# Editing a minibinder for a YCII-related domain-containing protein

A helical histidine, whose ring can both pack and hydrogen-bond, marks this site on a YCII-related domain-containing protein from Flavobacteriaceae. All structures and binding changes here are computed, and none is confirmed by measurement.

Target: MRKLILLLLFPFLISAQDNAENKSQFVALYTVGNLWDKDKEPQNQPYFKEHSAFLSKLRKEETITLGARFSDTGMIVLKATDLQSAKALLHQDVAIQNGLFTVEVHPFLPFYRGCLE

Starting 65-residue minibinder: SPLSPEEQVEVFKRRNPVLYNAVLAYARNTGSAEKAVRYFFSEEEQRREPRQLEALIRRIEEEMQ

Co-folded model of the target and the binder:
Amino acid sequence: MRKLILLLLFPFLISAQDNAENKSQFVALYTVGNLWDKDKEPQNQPYFKEHSAFLSKLRKEETITLGARFSDTGMIVLKATDLQSAKALLHQDVAIQNGLFTVEVHPFLPFYRGCLE
Amino acid sequence: SPLSPEEQVEVFKRRNPVLYNAVLAYARNTGSAEKAVRYFFSEEEQRREPRQLEALIRRIEEEMQ
């Protein structure tokens, strides 16, 4: 009885629509965090190799669909079930966990389709 | 008969370890469990289950040390 009530409450709090077929797109914007040492090259920052490996893994899995830089900002577009799931996924990155980078995540709804090249 | 808010947080942590750990990491980086919950949970979720999220905040505060 108690466990059934809990399951009903928690599925509503945690989307019951977690379905791999129902993925949306999100843009994630990376800027340097408090751990960043402006006097070091990017490849010499703590957790930078782990950060690069994490993003490379997501790209190989086709979770990341686009990556770019502009100004002082790194950008990816990724697939996830919802905004919460996108944020949770990106926070598995030890570079984010330890404050080398901060990340903002927003719904991404392209209105022109195109190819780069 | 329903689970206490603390028991609900234990079930949540067990079933959602990735999200739980993300909330904890964010709280450690910002010094605030409240900011972490507001970052990861929508306003609708916060309104729907305020006592559950308050218990989550307390648990994160204990663990973020």
């Amino acid at each position: 009885m108690r466990k059934l009530i809990l399951l009903l409450l928690f599925p509503f709090l945690i989307s019951a629509q977690d379905n791999a077929e129902n993925k949306s797109q999100f843009v994630a914007l990376y800027t340097v965090g408090n751990l960043w040492d402006k006097d070091k090259e990017p490849q010499n920052q703590p957790y930078f190799k782990e950060h690069s490996a994490f993003l490379s893994k997501l790209r190989k899995e086709e979770t990341i669909t686009l990556g770019a830089r502009f100004s002082d900002t790194g950008m990816i577009v990724l697939k996830a079930t919802d905004l919460q799931s996108a944020k949770a996924l990106l926070h598995q990155d030890v570079a984010i966990q330890n404050g080398l980078f901060t990340v903002e995540v927003h719904p991404f709804l392209p209105f022109y389709r195109g190819c780069l090249e | 008969s329903p689970l206490s808010p603390e028991e609900q947080v234990e079930v949540f942590k067990r079933r959602n370890p990735v999200l739980y750990n993300a909330v904890l990491a964010y709280a450690r980086n910002t010094g605030s469990a409240e900011k972490a919950v507001r970052y990861f949970f929508s306003e609708e979720e916060q309104r729907r289950e305020p006592r559950q999220l308050e218990a989550l905040i307390r648990r994160i505060e204990e663990e973020m040390q």

Initially, binder helices 2 and 3 lie against the target's Gln84 to Gln97 region, including that histidine, His91, while helix 1 meets the target's hydrophobic N-terminal stretch. Each candidate is made from and compared with the baseline, the best design so far.

## N29Y

Is N29Y worth making?

Result: Probably, yes; a gain in binding is predicted. On binder helix 2, Asn29 hydrogen-bonds to the backbone of target Ile96 and Gln97, whereas Tyr29 rests against Asn98 and Gly99, perhaps covering more surface. The pose shifts, and binder Tyr39 trades its hydrogen bond to the target's Val103 backbone for one to His91. N29Y is carried forward.

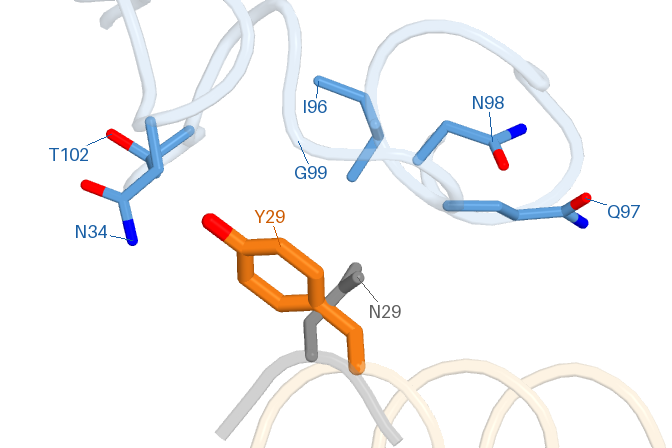
N29Y near target Ile96 to Gly99, with the old side chain gray, the new one orange and target residues blue. Throughout, dashed lines are the polar contacts of just the one model drawn; the description keeps to bonds found in a majority of the models.

## Q8F+E45Q

What would you expect from Q8F+E45Q?

Result: Expect stronger binding, probably. On binder helix 1, Gln8 has no steady contact in the baseline, while Phe8 meets the target's hydrophobic Phe10 and Leu13. Binder position 45, on helix 4, loses its charge and still only grazes target Gln84. Neither edit can take sole credit, and both are kept.

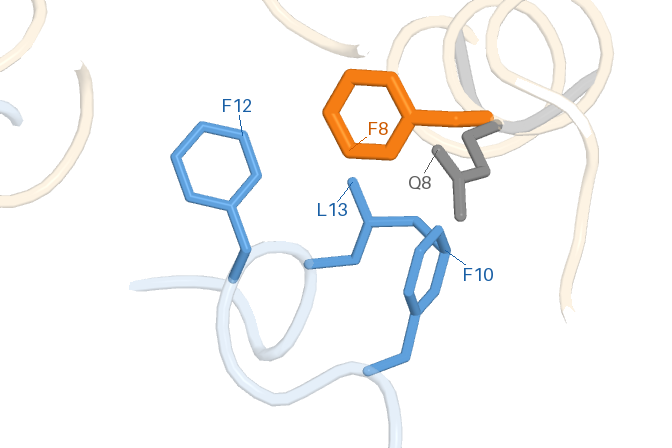
Q8F near target Phe10, Phe12 and Leu13, with the old binder laid onto the new pose.

## Y39A

Does Y39A give better affinity than the baseline?

Result: No, far poorer affinity is predicted. Tyr39, on binder helix 3, lies against target Lys87 and His91 and hydrogen-bonds to the latter. Alanine lacks both ring and hydroxyl, and no reliable pose emerges, suggesting that the tyrosine is an anchor.

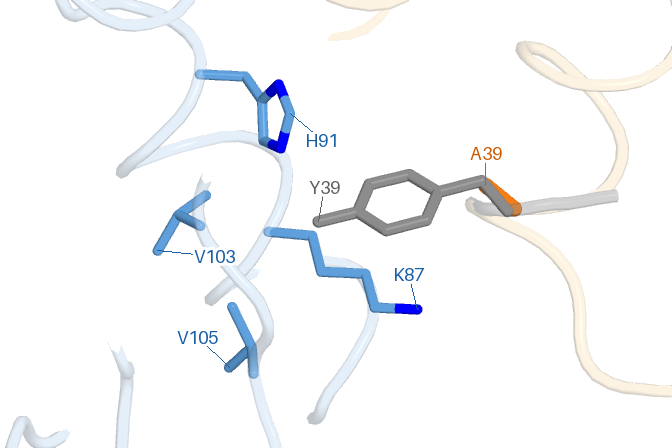
Y39A laid onto the baseline pose near target Lys87 and His91.

## F41Y

What is the binding outcome of F41Y?

Result: A predicted reduction. Either ring at this binder loop position only brushes target Gln84. The pose shifts and binder Phe40 gains contact with target Ala88, but the contacts do not explain the loss.

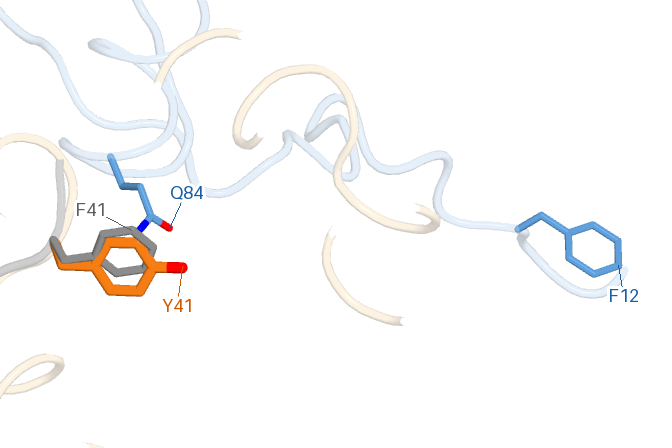
F41Y near target Phe12 and Gln84.

## A25K

Is A25K worth making?

Result: Probably not; binding is predicted to fall. Ala25, on binder helix 2, sits against target Gln97. Lysine keeps that contact and adds a hydrogen bond, which may not repay the cost of confining a long, charged side chain.

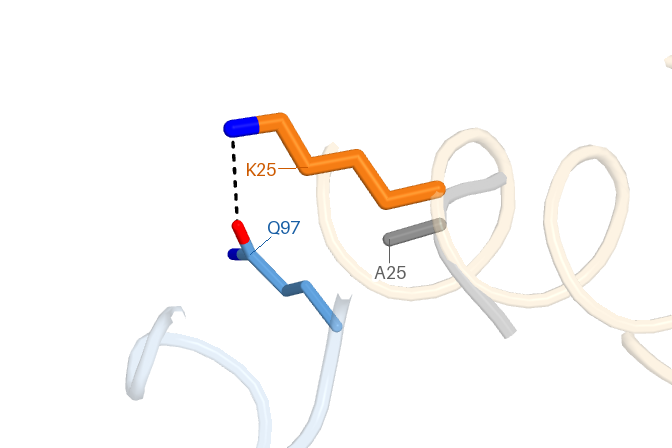
A25K beside target Gln97.

## Q45W+E49I

What would you expect from Q45W+E49I?

Result: Expect much weaker binding. Binder Gln45 grazes target Gln84, whereas Trp45 leans on target Phe12. Binder loop position 49 has no steady contact either way, and binder Val18 loses target Ala88. The added hydrophobic bulk may disturb the fit, though the two edits' effects cannot be separated.

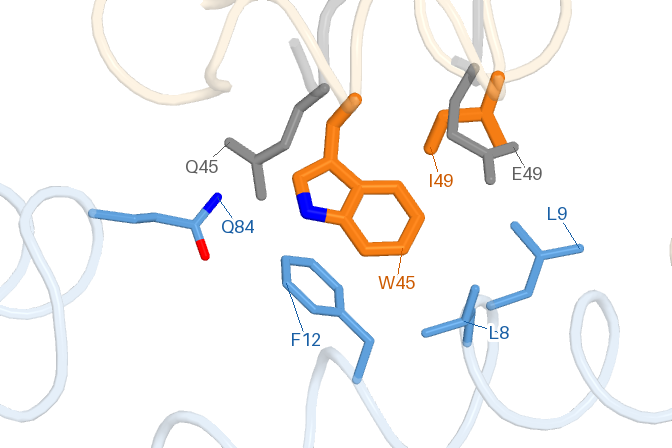
Q45W+E49I with target Leu8, Leu9, Phe12 and Gln84.

## N16L+A22Y

Does N16L+A22Y give better affinity than the baseline?

Result: No, predicted affinity is far poorer. In the baseline, binder loop residue Asn16 skims target Ser15, and Ala22 on helix 2 fits against target Ala88. The candidate cannot be placed with confidence. Tyrosine may crowd that close fit, but this pair alone cannot assign blame.

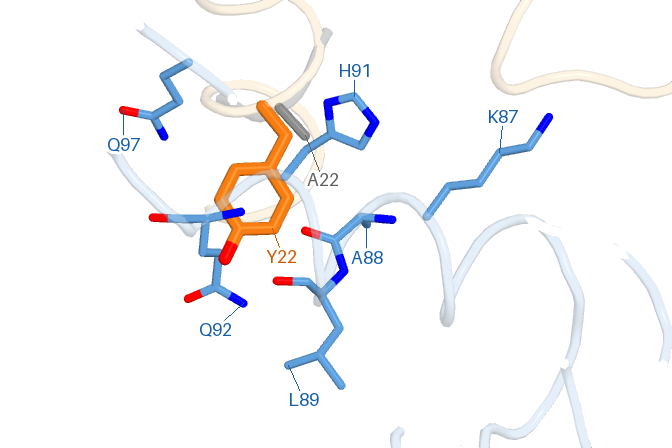
A22Y laid onto the baseline pose near target Ala88, His91 and Gln92.

## L19S

What is the binding outcome of L19S?

Result: A computed reduction. Leu19, on binder helix 2, covers target Gln84 and Ala88, while serine reaches only Gln84. The pose shifts, bringing binder Tyr29 against target Gln97 and binder Phe40 against target Ala88, apparently without making up for leucine's nonpolar surface.

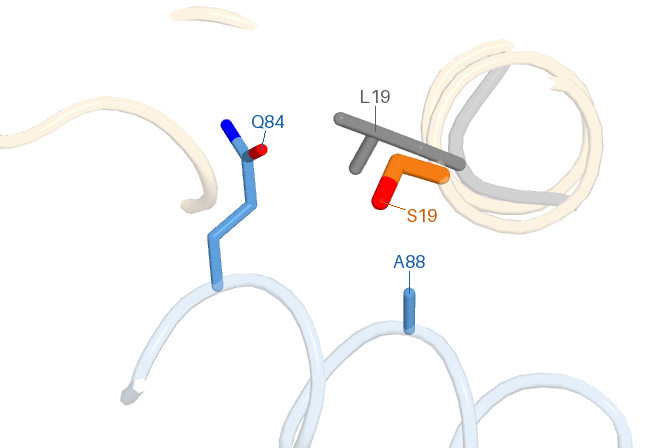
L19S beside target Gln84 and Ala88.

## Q45S

Is Q45S worth making?

Result: Probably not; weaker binding is predicted. Shortening binder Gln45 to serine removes a glancing touch on target Gln84. So faint a contact is at most a partial explanation.

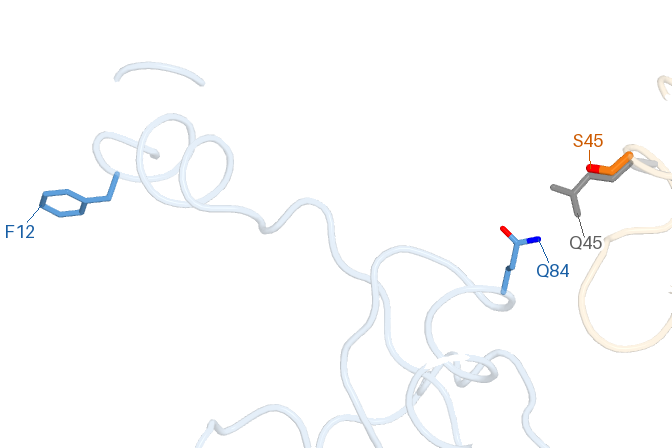
Q45S near target Phe12 and Gln84.

## Y39H

What would you expect from Y39H?

Result: Expect weaker binding, most likely. Binder His39 keeps the backbone hydrogen bond to target Lys87, but loses tyrosine's packing against Lys87 and His91 and its hydrogen bond to His91. The smaller, more polar ring seems unable to fill the same space.

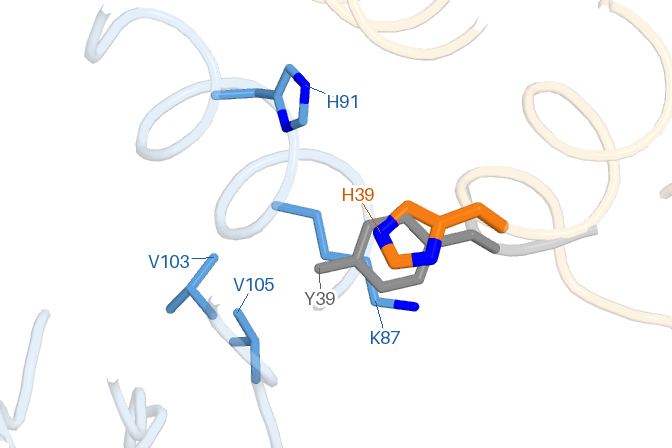
Y39H near target Lys87 and His91.

## Y39W+L53H

Does Y39W+L53H give better affinity than the baseline?

Result: No, far poorer affinity is predicted. Binder Tyr39 engages target Lys87 and His91, while Leu53 on helix 5 has no steady contact in the baseline. Replacing both leaves no trustworthy pose. Tryptophan's bulk and missing hydroxyl are plausible causes, but L53H may contribute.

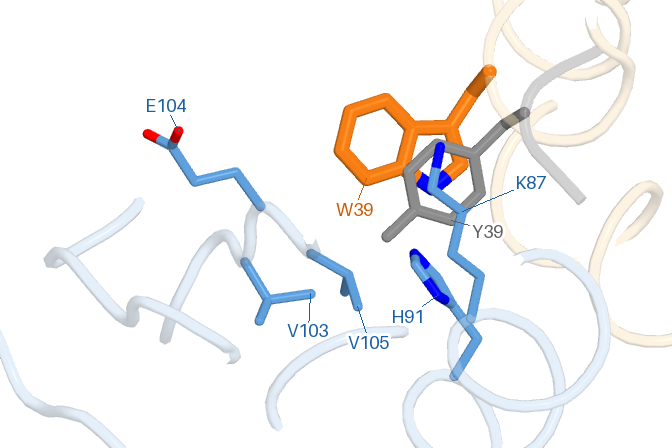
Y39W laid onto the baseline pose near target Lys87, His91 and Val103.

## Y29R+Q45E

What is the binding outcome of Y29R+Q45E?

Result: A predicted reduction. Binder position 29 exchanges packing against target Asn98 and Gly99 for a hydrogen bond to the Ile96 backbone, and the pose shifts. Binder position 45, glutamate again, still grazes target Gln84. The lost packing or either added charge could be responsible.

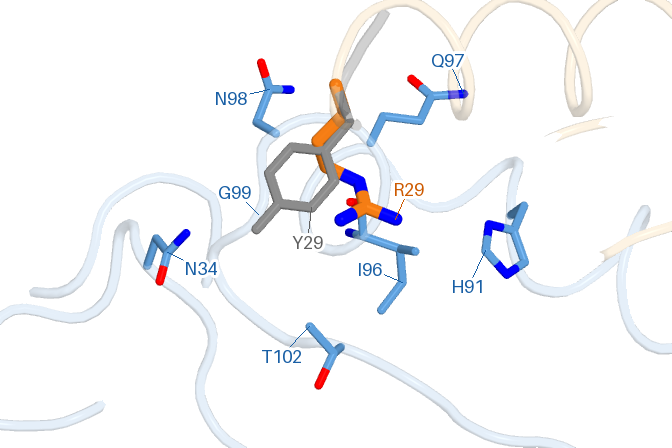
Y29R near target Ile96 to Gly99.

## F8I+N16H

Is F8I+N16H worth making?

Result: Not for binding; no real change is expected. Binder Ile8 loses the ring's contacts with target Phe10 and Leu13, and binder position 16 brushes target Ile14 instead of Ser15. Those ring contacts appear dispensable, unless the edits offset each other. The baseline stays.

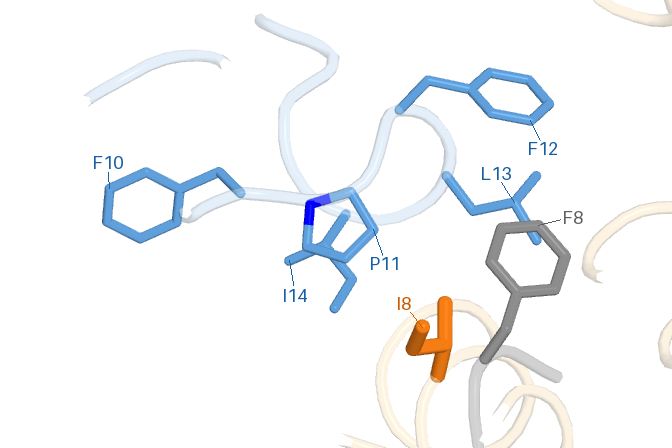
F8I near target Phe10 to Ile14.

## F8L

What would you expect from F8L?

Result: Expect roughly unchanged binding. Binder Leu8 only skims target Leu13 and Ile14, where phenylalanine lies against Phe10 and Leu13, and binder Gln52 gains contact with target Phe12. A ring again seems unnecessary here, though the baseline keeps it.

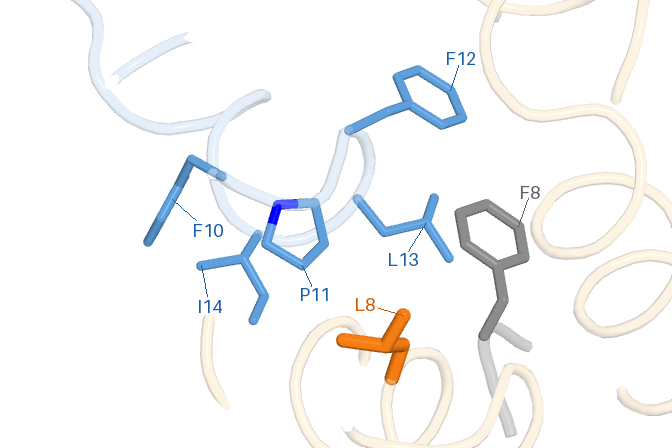
F8L near target Phe10, Leu13 and Ile14.

## N16L

Does N16L alone give better affinity than the baseline?

Result: No, predicted affinity is poorer. Binder Leu16 settles against target Leu13, replacing a faint touch on Ser15. Contacts do not explain the loss; asparagine may better suit the loop's shape. The larger drop with N16L+A22Y suggests that A22Y adds harm of its own.

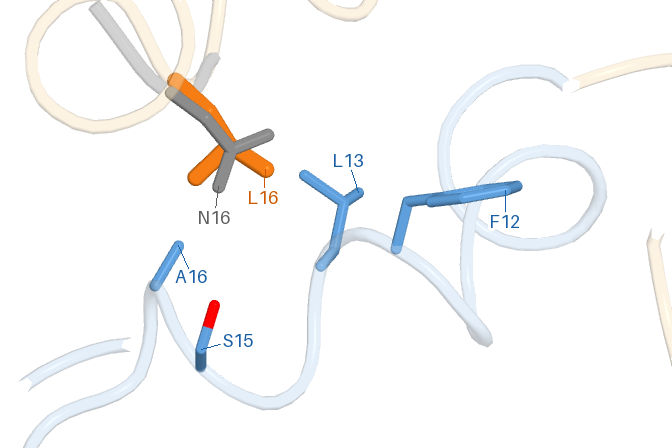
N16L near target Leu13 and Ser15.

## Y29Q

What is the binding outcome of Y29Q?

Result: No meaningful change is predicted. In a shifted pose, binder Gln29 lightly touches target Ile96, Gln97 and Gly99 instead of resting on Asn98 and Gly99. Ring packing alone therefore seems not to explain tyrosine's advantage over asparagine; reach may matter. Tyr29 stays.

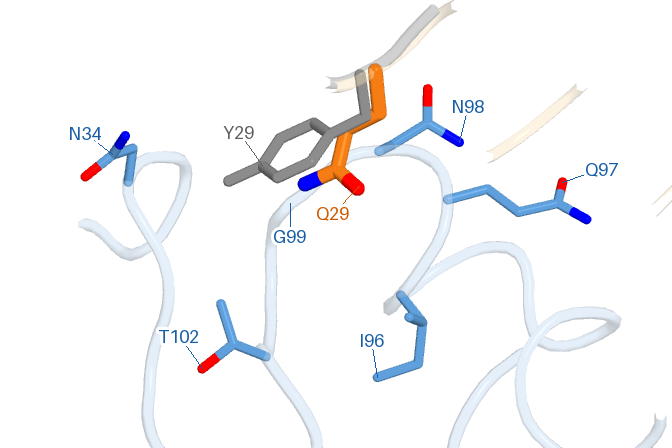
Y29Q near target Ile96 to Gly99.

## F12L

Is F12L worth making?

Result: Probably, yes; a gain in binding is predicted. On binder helix 1, neither the baseline's Phe12 nor the new leucine holds a steady target contact. The pose shifts, so the effect may be indirect, but contacts do not explain it. F12L is carried forward.

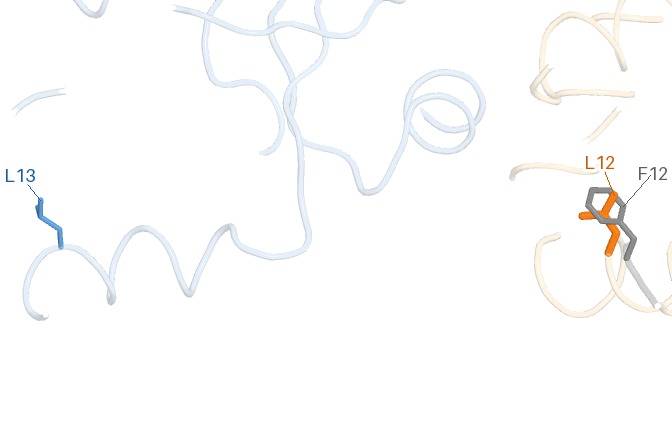
F12L near target Leu13.

## What this target wants from a binder

The best design carries Q8F+F12L+N29Y+E45Q. It has a confidently modelled interface and is predicted to bind far better than the start.

Final sequence: SPLSPEEFVEVLKRRNPVLYNAVLAYARYTGSAEKAVRYFFSEEQQRREPRQLEALIRRIEEEMQ

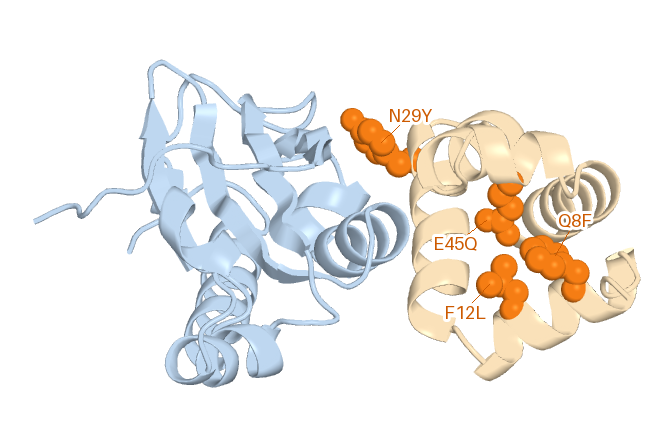
The final complex, with the target pale blue, the binder pale orange and side chains that differ from the start as orange spheres.

The predictions favor an interface carried by binder helices 2 and 3. On helix 3, Tyr39 and Phe40 set their rings against target Lys87 and His91, with tyrosine preferred among the residues tried at 39. On helix 2, they favor nonpolar Leu19 over target Gln84 and Ala88, small Ala25 against target Gln97, probably a small residue at 22, and tyrosine or glutamine at 29. Binder Val18 meets target Ala88 and Gln92, and binder Tyr26 meets His91, though these two, like Phe40, are never varied.

At the binder's margins, the predictions favor Leu12, Phe41 and Gln45, prefer asparagine to leucine at 16, and tolerate leucine at 8. They argue against replacing Tyr39, shrinking Leu19 to serine, or putting long side chains where helix 2 alanines fit closely. An added hydrogen bond or hydrophobic contact does not by itself ensure better predicted binding.